# Editing a nanobody against a bacterial GNAT family N-acetyltransferase

The target is a bacterial GNAT family N-acetyltransferase: MIEVTQNNRETKGEFSANFDGRPAGLMTYSWAGDDKIIIDHTEVEPAYNGKGVGKAMVYKAVEFARENNLKIIPLCPFAKATFQKNEDIRDVL

The starting nanobody, numbered sequentially along its chain: DVQLQASGGGSVQAGGSLRLSCVASQNIFETSPSGWYRQVPGSQRERVALIFKDYIEYAGSVEGRFTISRDNAKNSIYLQMNNLKPEDSAVYYCRAFGDRVYWGQGTQVTVSS

Computed backbone of the complex, before any changes:
Amino acid sequence: MIEVTQNNRETKGEFSANFDGRPAGLMTYSWAGDDKIIIDHTEVEPAYNGKGVGKAMVYKAVEFARENNLKIIPLCPFAKATFQKNEDIRDVL
Amino acid sequence: DVQLQASGGGSVQAGGSLRLSCVASQNIFETSPSGWYRQVPGSQRERVALIFKDYIEYAGSVEGRFTISRDNAKNSIYLQMNNLKPEDSAVYYCRAFGDRVYWGQGTQVTVSS
């Protein structure tokens, strides 16, 4: 089971993923004004590659953006690729 | 705390150029989203340009005329403003999103017909 939590601060934040209770991934973002965040880094522990950890973090960021009327700038390569592959989340771009 | 100091404003005829500078007391522009905003009396500040790593964005009204840049060695960002128009007249502010939001002092740009 993948559990994603968020720590949102004034100018920066992160999403942290656990896989079956073990740390598995981290995705960081920076605020760029009141209306957008920039996803600038994504990492997944190699032991959890291919288990959907990174995608889960991106989708959690999409939920956050939808709930708060934000736009996402996917600067890191993983986030870019996730938005390229998944049309259903492009509404926050 | 980080201090931001904006400078380079002045008066110019329409069609002219100005270059704004914003120097930081610490290395903040390399690691944080930063940019230029402007405000005319009676209006809210509006974002003119944003820079972070390889990402650059401009307001539509200035795209093609203004260029934002960063010099990490000098802890500075710049706004090169070309082909200035009277509607570009405003107080310009630099802004950075470090450990908290920082604003520079404003610098007046006045473009006459």
């Amino acid at each position: 089971m993948i559990e994603v939590t968020q720590n949102n601060r004034e100018t920066k934040g992160e999403f942290s993923a656990n896989f079956d209770g073990r740390p598995a991934g981290l995705m960081t973002y920076s605020w760029a004004g009141d209306d957008k965040i920039i996803i600038d880094h994504t990492e997944v522990e190699p032991a959890y590659n291919g288990k959907g950890v990174g995608k889960a973090m991106v989708y959690k960021a999409v939920e956050f953006a939808r709930e708060n009327n934000l736009k996402i700038i996917p600067l890191c390569p993983f986030a870019k690729a996730t938005f390229q592959k998944n049309e259903d989340i492009r509404d926050v771009l | 705390d980080v201090q931001l100091q904006a400078s380079g404003g002045g008066s110019v005829q329409a069609g002219g150029s100005l270059r704004l500078s914003c120097v930081a007391s610490q290395n903040i522009f390399e690691t944080s989203p930063s940019g230029w905003y402007r405000q005319v009396p009676g209006s809210q500040r509006e974002r003119v340009a944003l820079i972070f790593k390889d990402y650059i964005e401009y307001a539509g009204s200035v795209e093609g005329r203004f260029t934002i840049s960063r010099d990490n060695a000098k802890n500075s960002i710049y706004l090169q403003m070309n082909n200035l128009k009277p509607e570009d007249s405003a107080v310009y502010y630099c802004r950075a999103f470090g450990d908290r939001v920082y604003w520079g002092q404003g610098t007046q740009v006045t473009v006459s017909s």

All structures and binding effects here are computed predictions, not experimental results.

## CDR2 and the target's strands

Trial 1 makes three edits in the binder's CDR2, Leu50 to Trp, Phe52 to Leu and Glu57 to Gly, and ranks far worse than the starting design. Originally, Leu50 rests on the target's Ala32, Phe52 covers its Ile38, Asp40 and Leu75, and Glu57 forms a salt bridge with its Lys36. The variant cannot be placed reliably. Added bulk, a lost ring and a lost charge could each contribute.

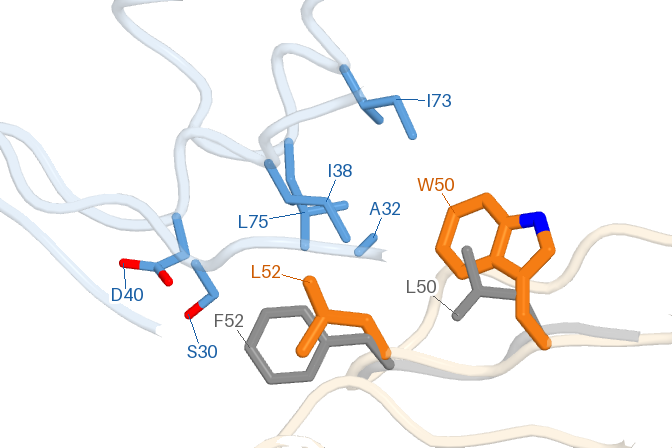
Phe52 to Leu and Leu50 to Trp, overlaid on the earlier pose near target Ala32, Ile38, Asp40 and Leu75, with old side chains gray, new ones orange and target residues blue. Only one of the repeated predictions is pictured each time, with dashes for its possible hydrogen bonds; the text goes by what most predictions agree on, which may be fewer bonds.

Trial 2 combines Glu57 to Ser with Phe97 to Tyr, and the predicted effect is strongly negative. Serine cannot keep the salt bridge to target Lys36. In CDR3, Phe97 lies against the target's Thr11, Ala32 and Gly33 and makes a backbone hydrogen bond to its Lys12. The variant's placement is uncertain, so whether the added hydroxyl fits is unknown.

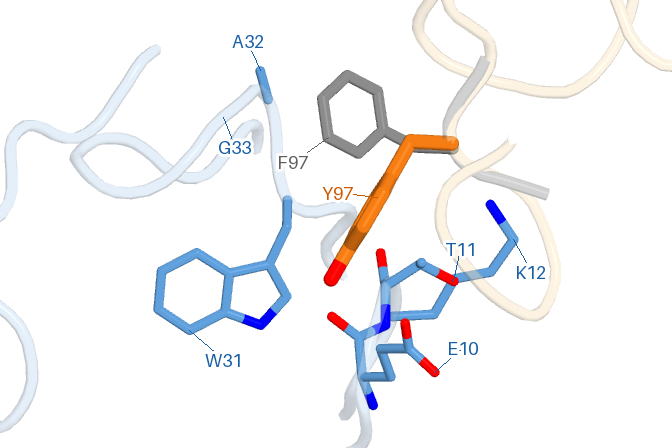
Phe97 to Tyr, overlaid on the earlier pose near target Thr11, Lys12, Ala32 and Gly33.

In trial 3, Tyr55 to Ile alone is predicted to weaken binding greatly. This CDR2 tyrosine leans on Ile73 in a target strand, and with isoleucine no dependable binding arrangement emerges. Hydrophobicity is apparently not enough here: the ring's reach, flat shape or hydroxyl may matter.

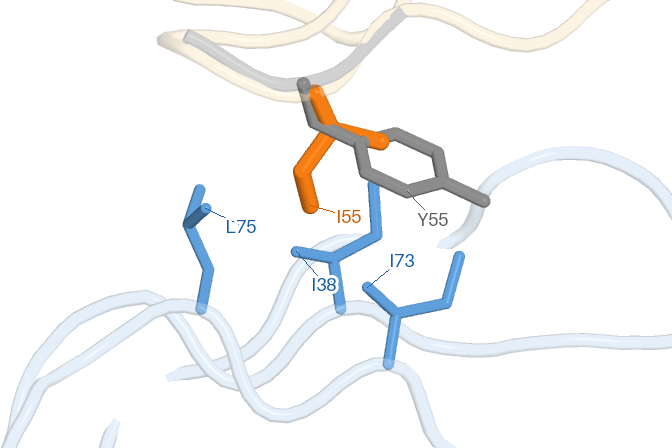
Tyr55 to Ile, overlaid on the earlier pose near target Ile38, Ile73 and Leu75.

Trial 4 pairs Tyr55 to Ile with Leu50 to Phe and ranks far below the running best, still the starting design. The edits alter the contacts with target Ile73 and Ala32, and the complex is again poorly defined. A ring at position 50 does not compensate for the tyrosine, though its own effect is unknown.

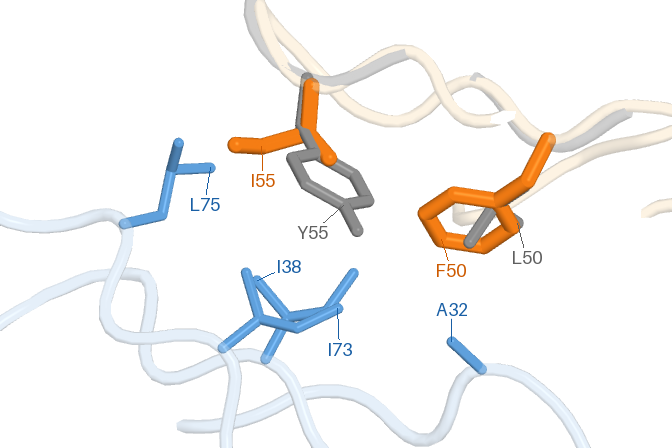
Tyr55 to Ile and Leu50 to Phe, overlaid on the earlier pose near target Ala32 and Ile73.

## CDR3 and the region around target Thr11

Trial 5, Asp99 to Gly in CDR3, is computed to be highly unfavorable. Asp99 only brushes Thr11 in a target loop, yet the variant has no reliable position on the target. So small a contact does not explain the result. Glycine may loosen CDR3, or the lost charge may matter.

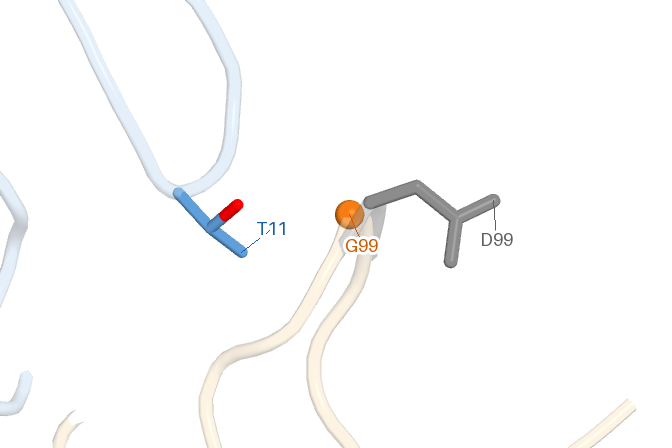
Asp99 to Gly beside target Thr11.

Trial 6 brings together Ser32 to Thr, Phe52 to Ile and Phe97 to Leu, and is expected to hurt badly. The binder's Ser32, in CDR1, only grazes target Lys12, while the phenylalanines provide broad contact around target Ile38 and Ala32. Losing both rings could explain the unsettled complex, but no edit is isolated.

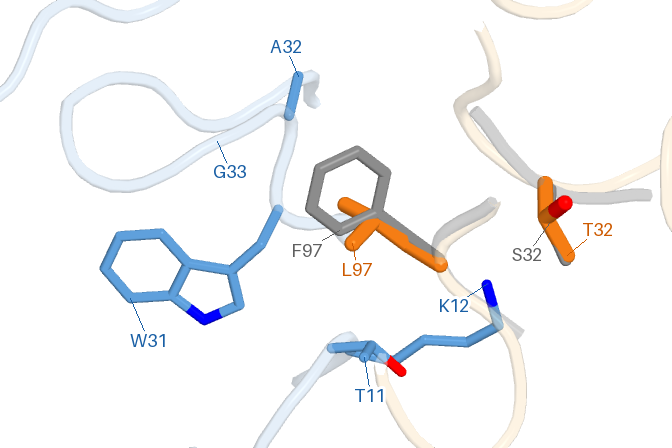
Phe97 to Leu and Ser32 to Thr, overlaid on the earlier pose near target Thr11, Lys12 and Ala32.

With Thr31 to Leu, Phe97 to Leu and Val101 to Pro, trial 7 ranks far worse. Thr31 is at the fringe of target Lys12, Phe97 meets target Thr11, Ala32 and Gly33, and the backbone of Val101 hydrogen-bonds to target Glu10. No trustworthy pose results. Proline lacks an amide hydrogen and restricts the backbone, so it may disturb CDR3.

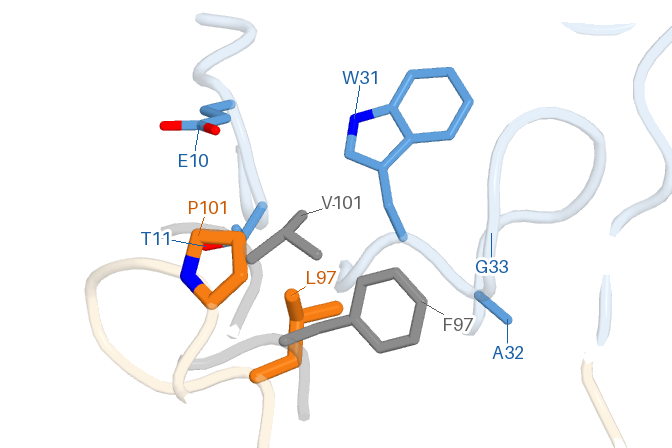
Phe97 to Leu and Val101 to Pro near target Glu10, Thr11, Ala32 and Gly33.

Trial 8 changes only Glu57 to Trp, back in CDR2, and is predicted to weaken binding sharply. The carboxylate paired with target Lys36 gives way to a bulky neutral ring, and the binder's placement becomes doubtful. Glycine and serine here also appear in far worse variants, which suggests that the charge matters.

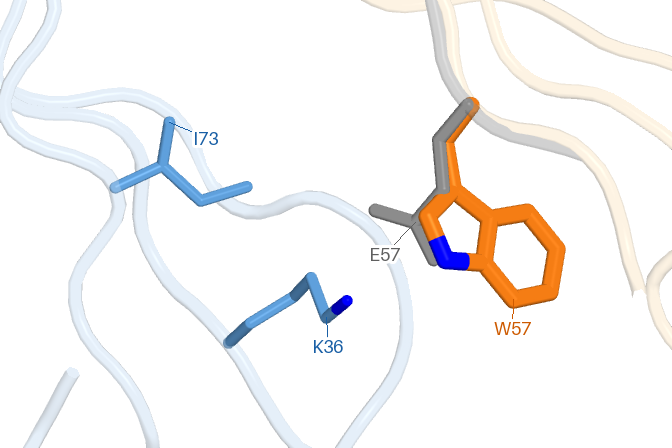
Glu57 to Trp, overlaid on the earlier pose near target Lys36 and Ile73.

Trial 9 combines Phe97 to Asp with Arg100 to Gln and is computed to be favorable. Asp97 keeps contact with target Thr11 but loses Ala32, Gly33 and the backbone bond to Lys12. Gln100 skims target Glu10 and Thr11, as the arginine did. The contacts do not explain the gain, though a more negative CDR3 might suit the nearby target Lys12. Both edits enter the running best.

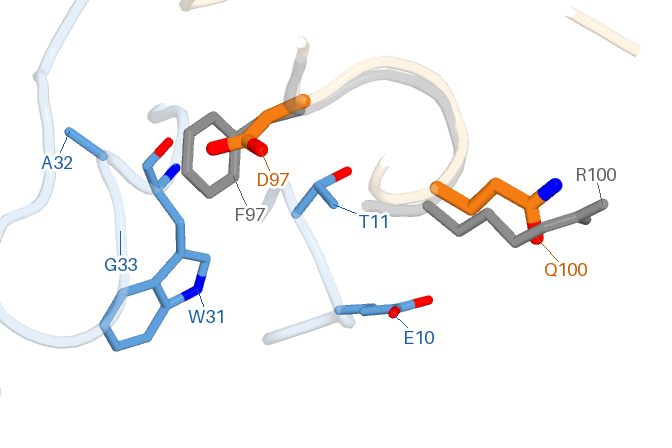
Phe97 to Asp and Arg100 to Gln near target Glu10, Thr11, Ala32 and Gly33.

For trial 10, Tyr55 to Asn with Asp97 to Ile, the predicted effect is strongly negative. The binder gives up its ring on target Ile73 and its acidic side chain beside target Thr11, and no convincing complex forms in the model. Given trial 3, the loss of Tyr55 could be sufficient.

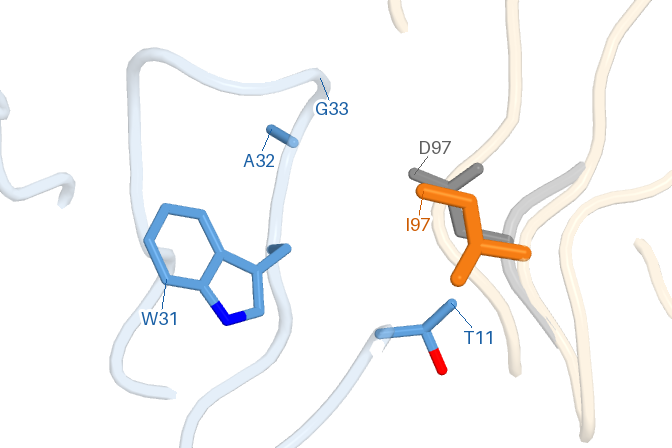
Asp97 to Ile, overlaid on the earlier pose near target Thr11, Trp31, Ala32 and Gly33.

## CDR1 and the neighboring contacts

Trial 11, Pro33 to Val in CDR1, ranks far better than the running best. Proline sits against target Ser30, whereas valine lightly touches the target's Ser30, Trp31, Ala32 and Ile38. Elsewhere, Tyr55 gains contact with target Ile38 and Leu75, and position 97 regains its backbone bond to target Lys12. Releasing proline's constraint may let the binder seat more closely. Val33 is carried forward.

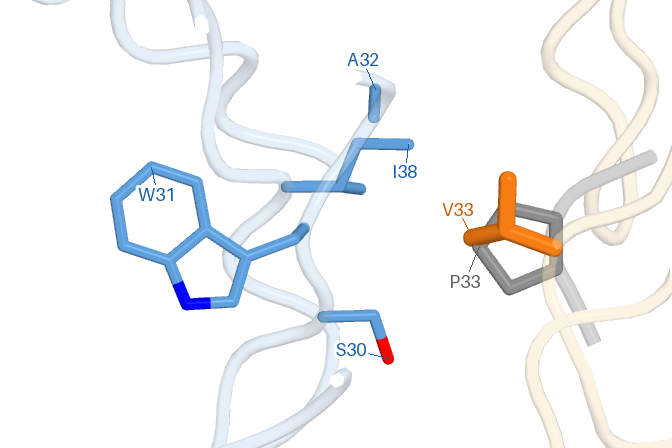
Pro33 to Val near target Ser30, Trp31, Ala32 and Ile38.

Trial 12, Tyr55 to Arg with Val101 to Asn, is expected to hurt considerably. Tyr55 now spans the target's Ile38, Ile73 and Leu75, while Val101 makes only glancing contact with its Glu10 and Thr11. The variant's pose is unresolved. A charged arginine is plausibly a poor match for that nonpolar patch, although the asparagine may contribute.

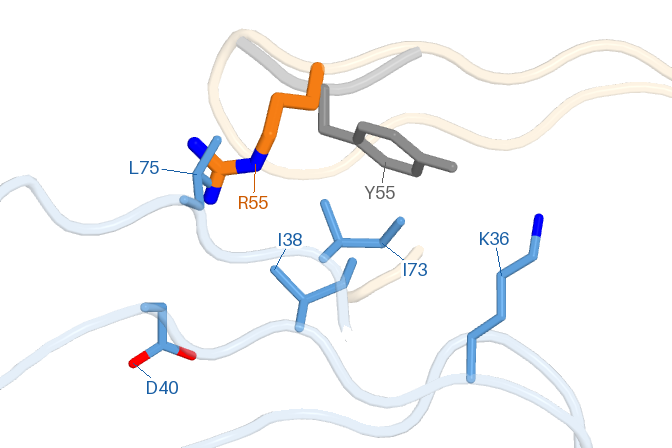
Tyr55 to Arg, overlaid on the earlier pose near target Lys36, Ile38, Ile73 and Leu75.

Trial 13 introduces Thr31 to Ile, Ser32 to Asn and Val101 to His, and is predicted to strengthen binding. Ile31 stays marginal to target Lys12, but Asn32 makes a hydrogen bond to that lysine where serine only grazed it. His101 settles against target Thr11 more fully than valine. Either new interaction could account for the gain. All three edits join the running best, in which Tyr55 retains target Ile38 and Ile73.

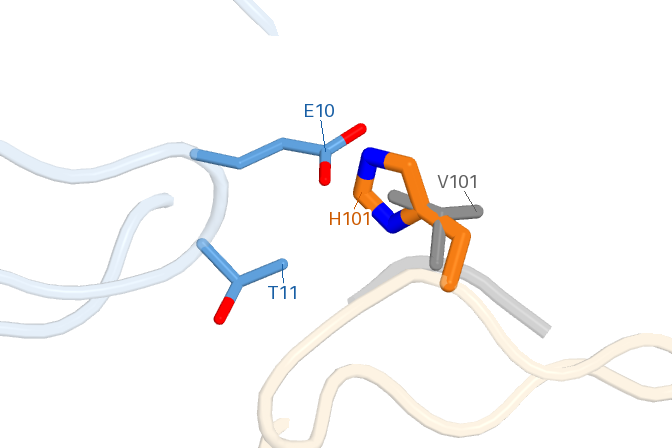
Val101 to His beside target Glu10 and Thr11.

## The patch around target Ile38 and Leu75

Trial 14 makes Phe52 to Val, Tyr55 to Trp and Gly98 to Asp, and ranks worse. Val52 hardly reaches target Ile38 and Leu75 and loses Asp40. Trp55 spreads onto target Ala32 and Leu75 as well as Ile38 and Ile73, and Asp98 preserves the backbone bond to target Thr11. The binder's framework Arg47 gains a salt bridge with target Asp35, and Glu57 gains packing against target Lys36. These additions may fail to offset the missing Phe52 ring.

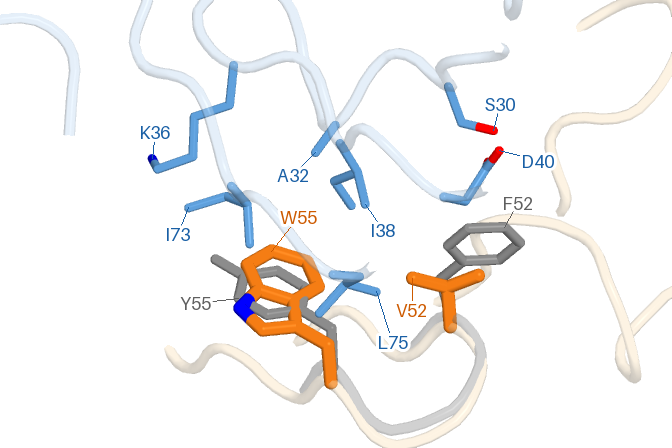
Tyr55 to Trp and Phe52 to Val near target Ala32, Ile38, Asp40, Ile73 and Leu75.

Trial 15, Tyr55 to Phe with Asp97 to His, is computed to be very unfavorable. Phe55 keeps target Ile38 and Ile73 and adds Leu75. His97 stays against target Thr11 but loses the backbone bond to Lys12. With the aromatic packing intact, the cost may lie in that bond, the lost charge or the missing tyrosine hydroxyl.

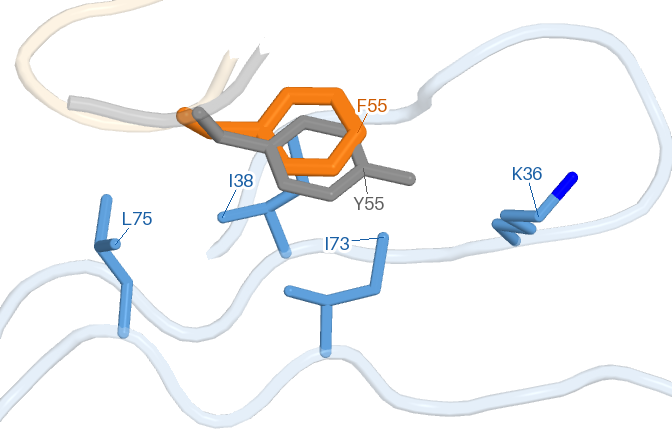
Tyr55 to Phe near target Lys36, Ile38, Ile73 and Leu75.

Trial 16 combines Phe52 to Tyr, Glu57 to Arg and Asp97 to Pro, and ranks far worse. It adds a hydroxyl to the ring covering target Ile38, Asp40 and Leu75, swaps the partner of target Lys36 for a like charge, and constrains the backbone that bonds to target Lys12. The variant cannot be positioned with confidence, and the causes cannot be separated.

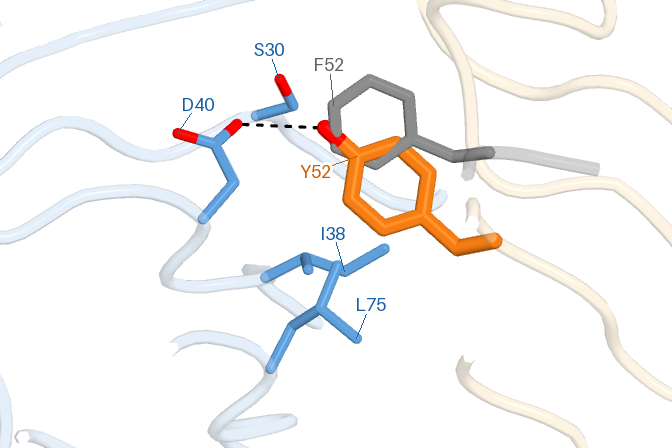
Phe52 to Tyr near target Ser30, Ile38, Asp40 and Leu75.

## The whole interface

The overall best is the design from trial 13, which ranks far better than the start and has a confidently predicted interface. It carries Ile31, Asn32, Val33, Asp97, Gln100 and His101: DVQLQASGGGSVQAGGSLRLSCVASQNIFEINVSGWYRQVPGSQRERVALIFKDYIEYAGSVEGRFTISRDNAKNSIYLQMNNLKPEDSAVYYCRADGDQHYWGQGTQVTVSS

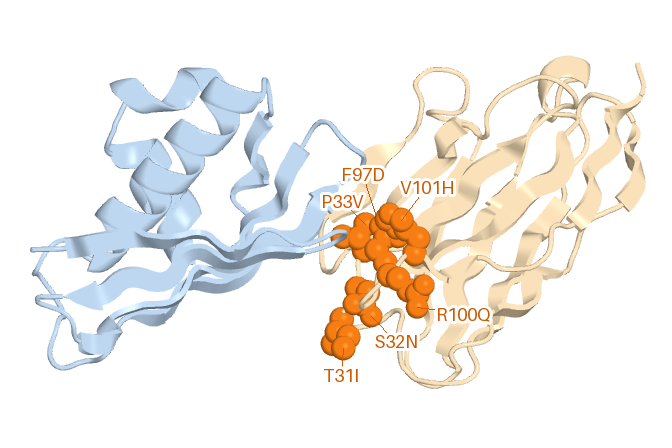
The final complex, with the target pale blue, the binder pale orange and side chains that differ from the start as orange spheres.

The predictions favor keeping CDR2 intact. Phe52 and Tyr55 provide aromatic cover for the target's Ile38, Ile73 and Leu75, and Glu57 supplies an acidic partner for its Lys36. Leu50 rests on target Ala32 and Lys53 on target Leu75, though neither is tested alone.

In CDR1, the clearest predicted gain comes from valine in place of proline at position 33. Around the target's Thr11 and Lys12, the predictions favor polar side chains and backbone hydrogen bonds: Asn32 bonds to Lys12, Asp97 and Gly98 offer their backbones, and His101 lies against Thr11. The edits at 32, 97 and 101 are supported only in combination with others.

The single edits to avoid are Tyr55 to Ile, Glu57 to Trp and Asp99 to Gly. Combined edits also argue, less directly, against shrinking Phe52, making position 57 positive or putting proline at 97 or 101. Extra contacts alone do not ensure stronger predicted binding.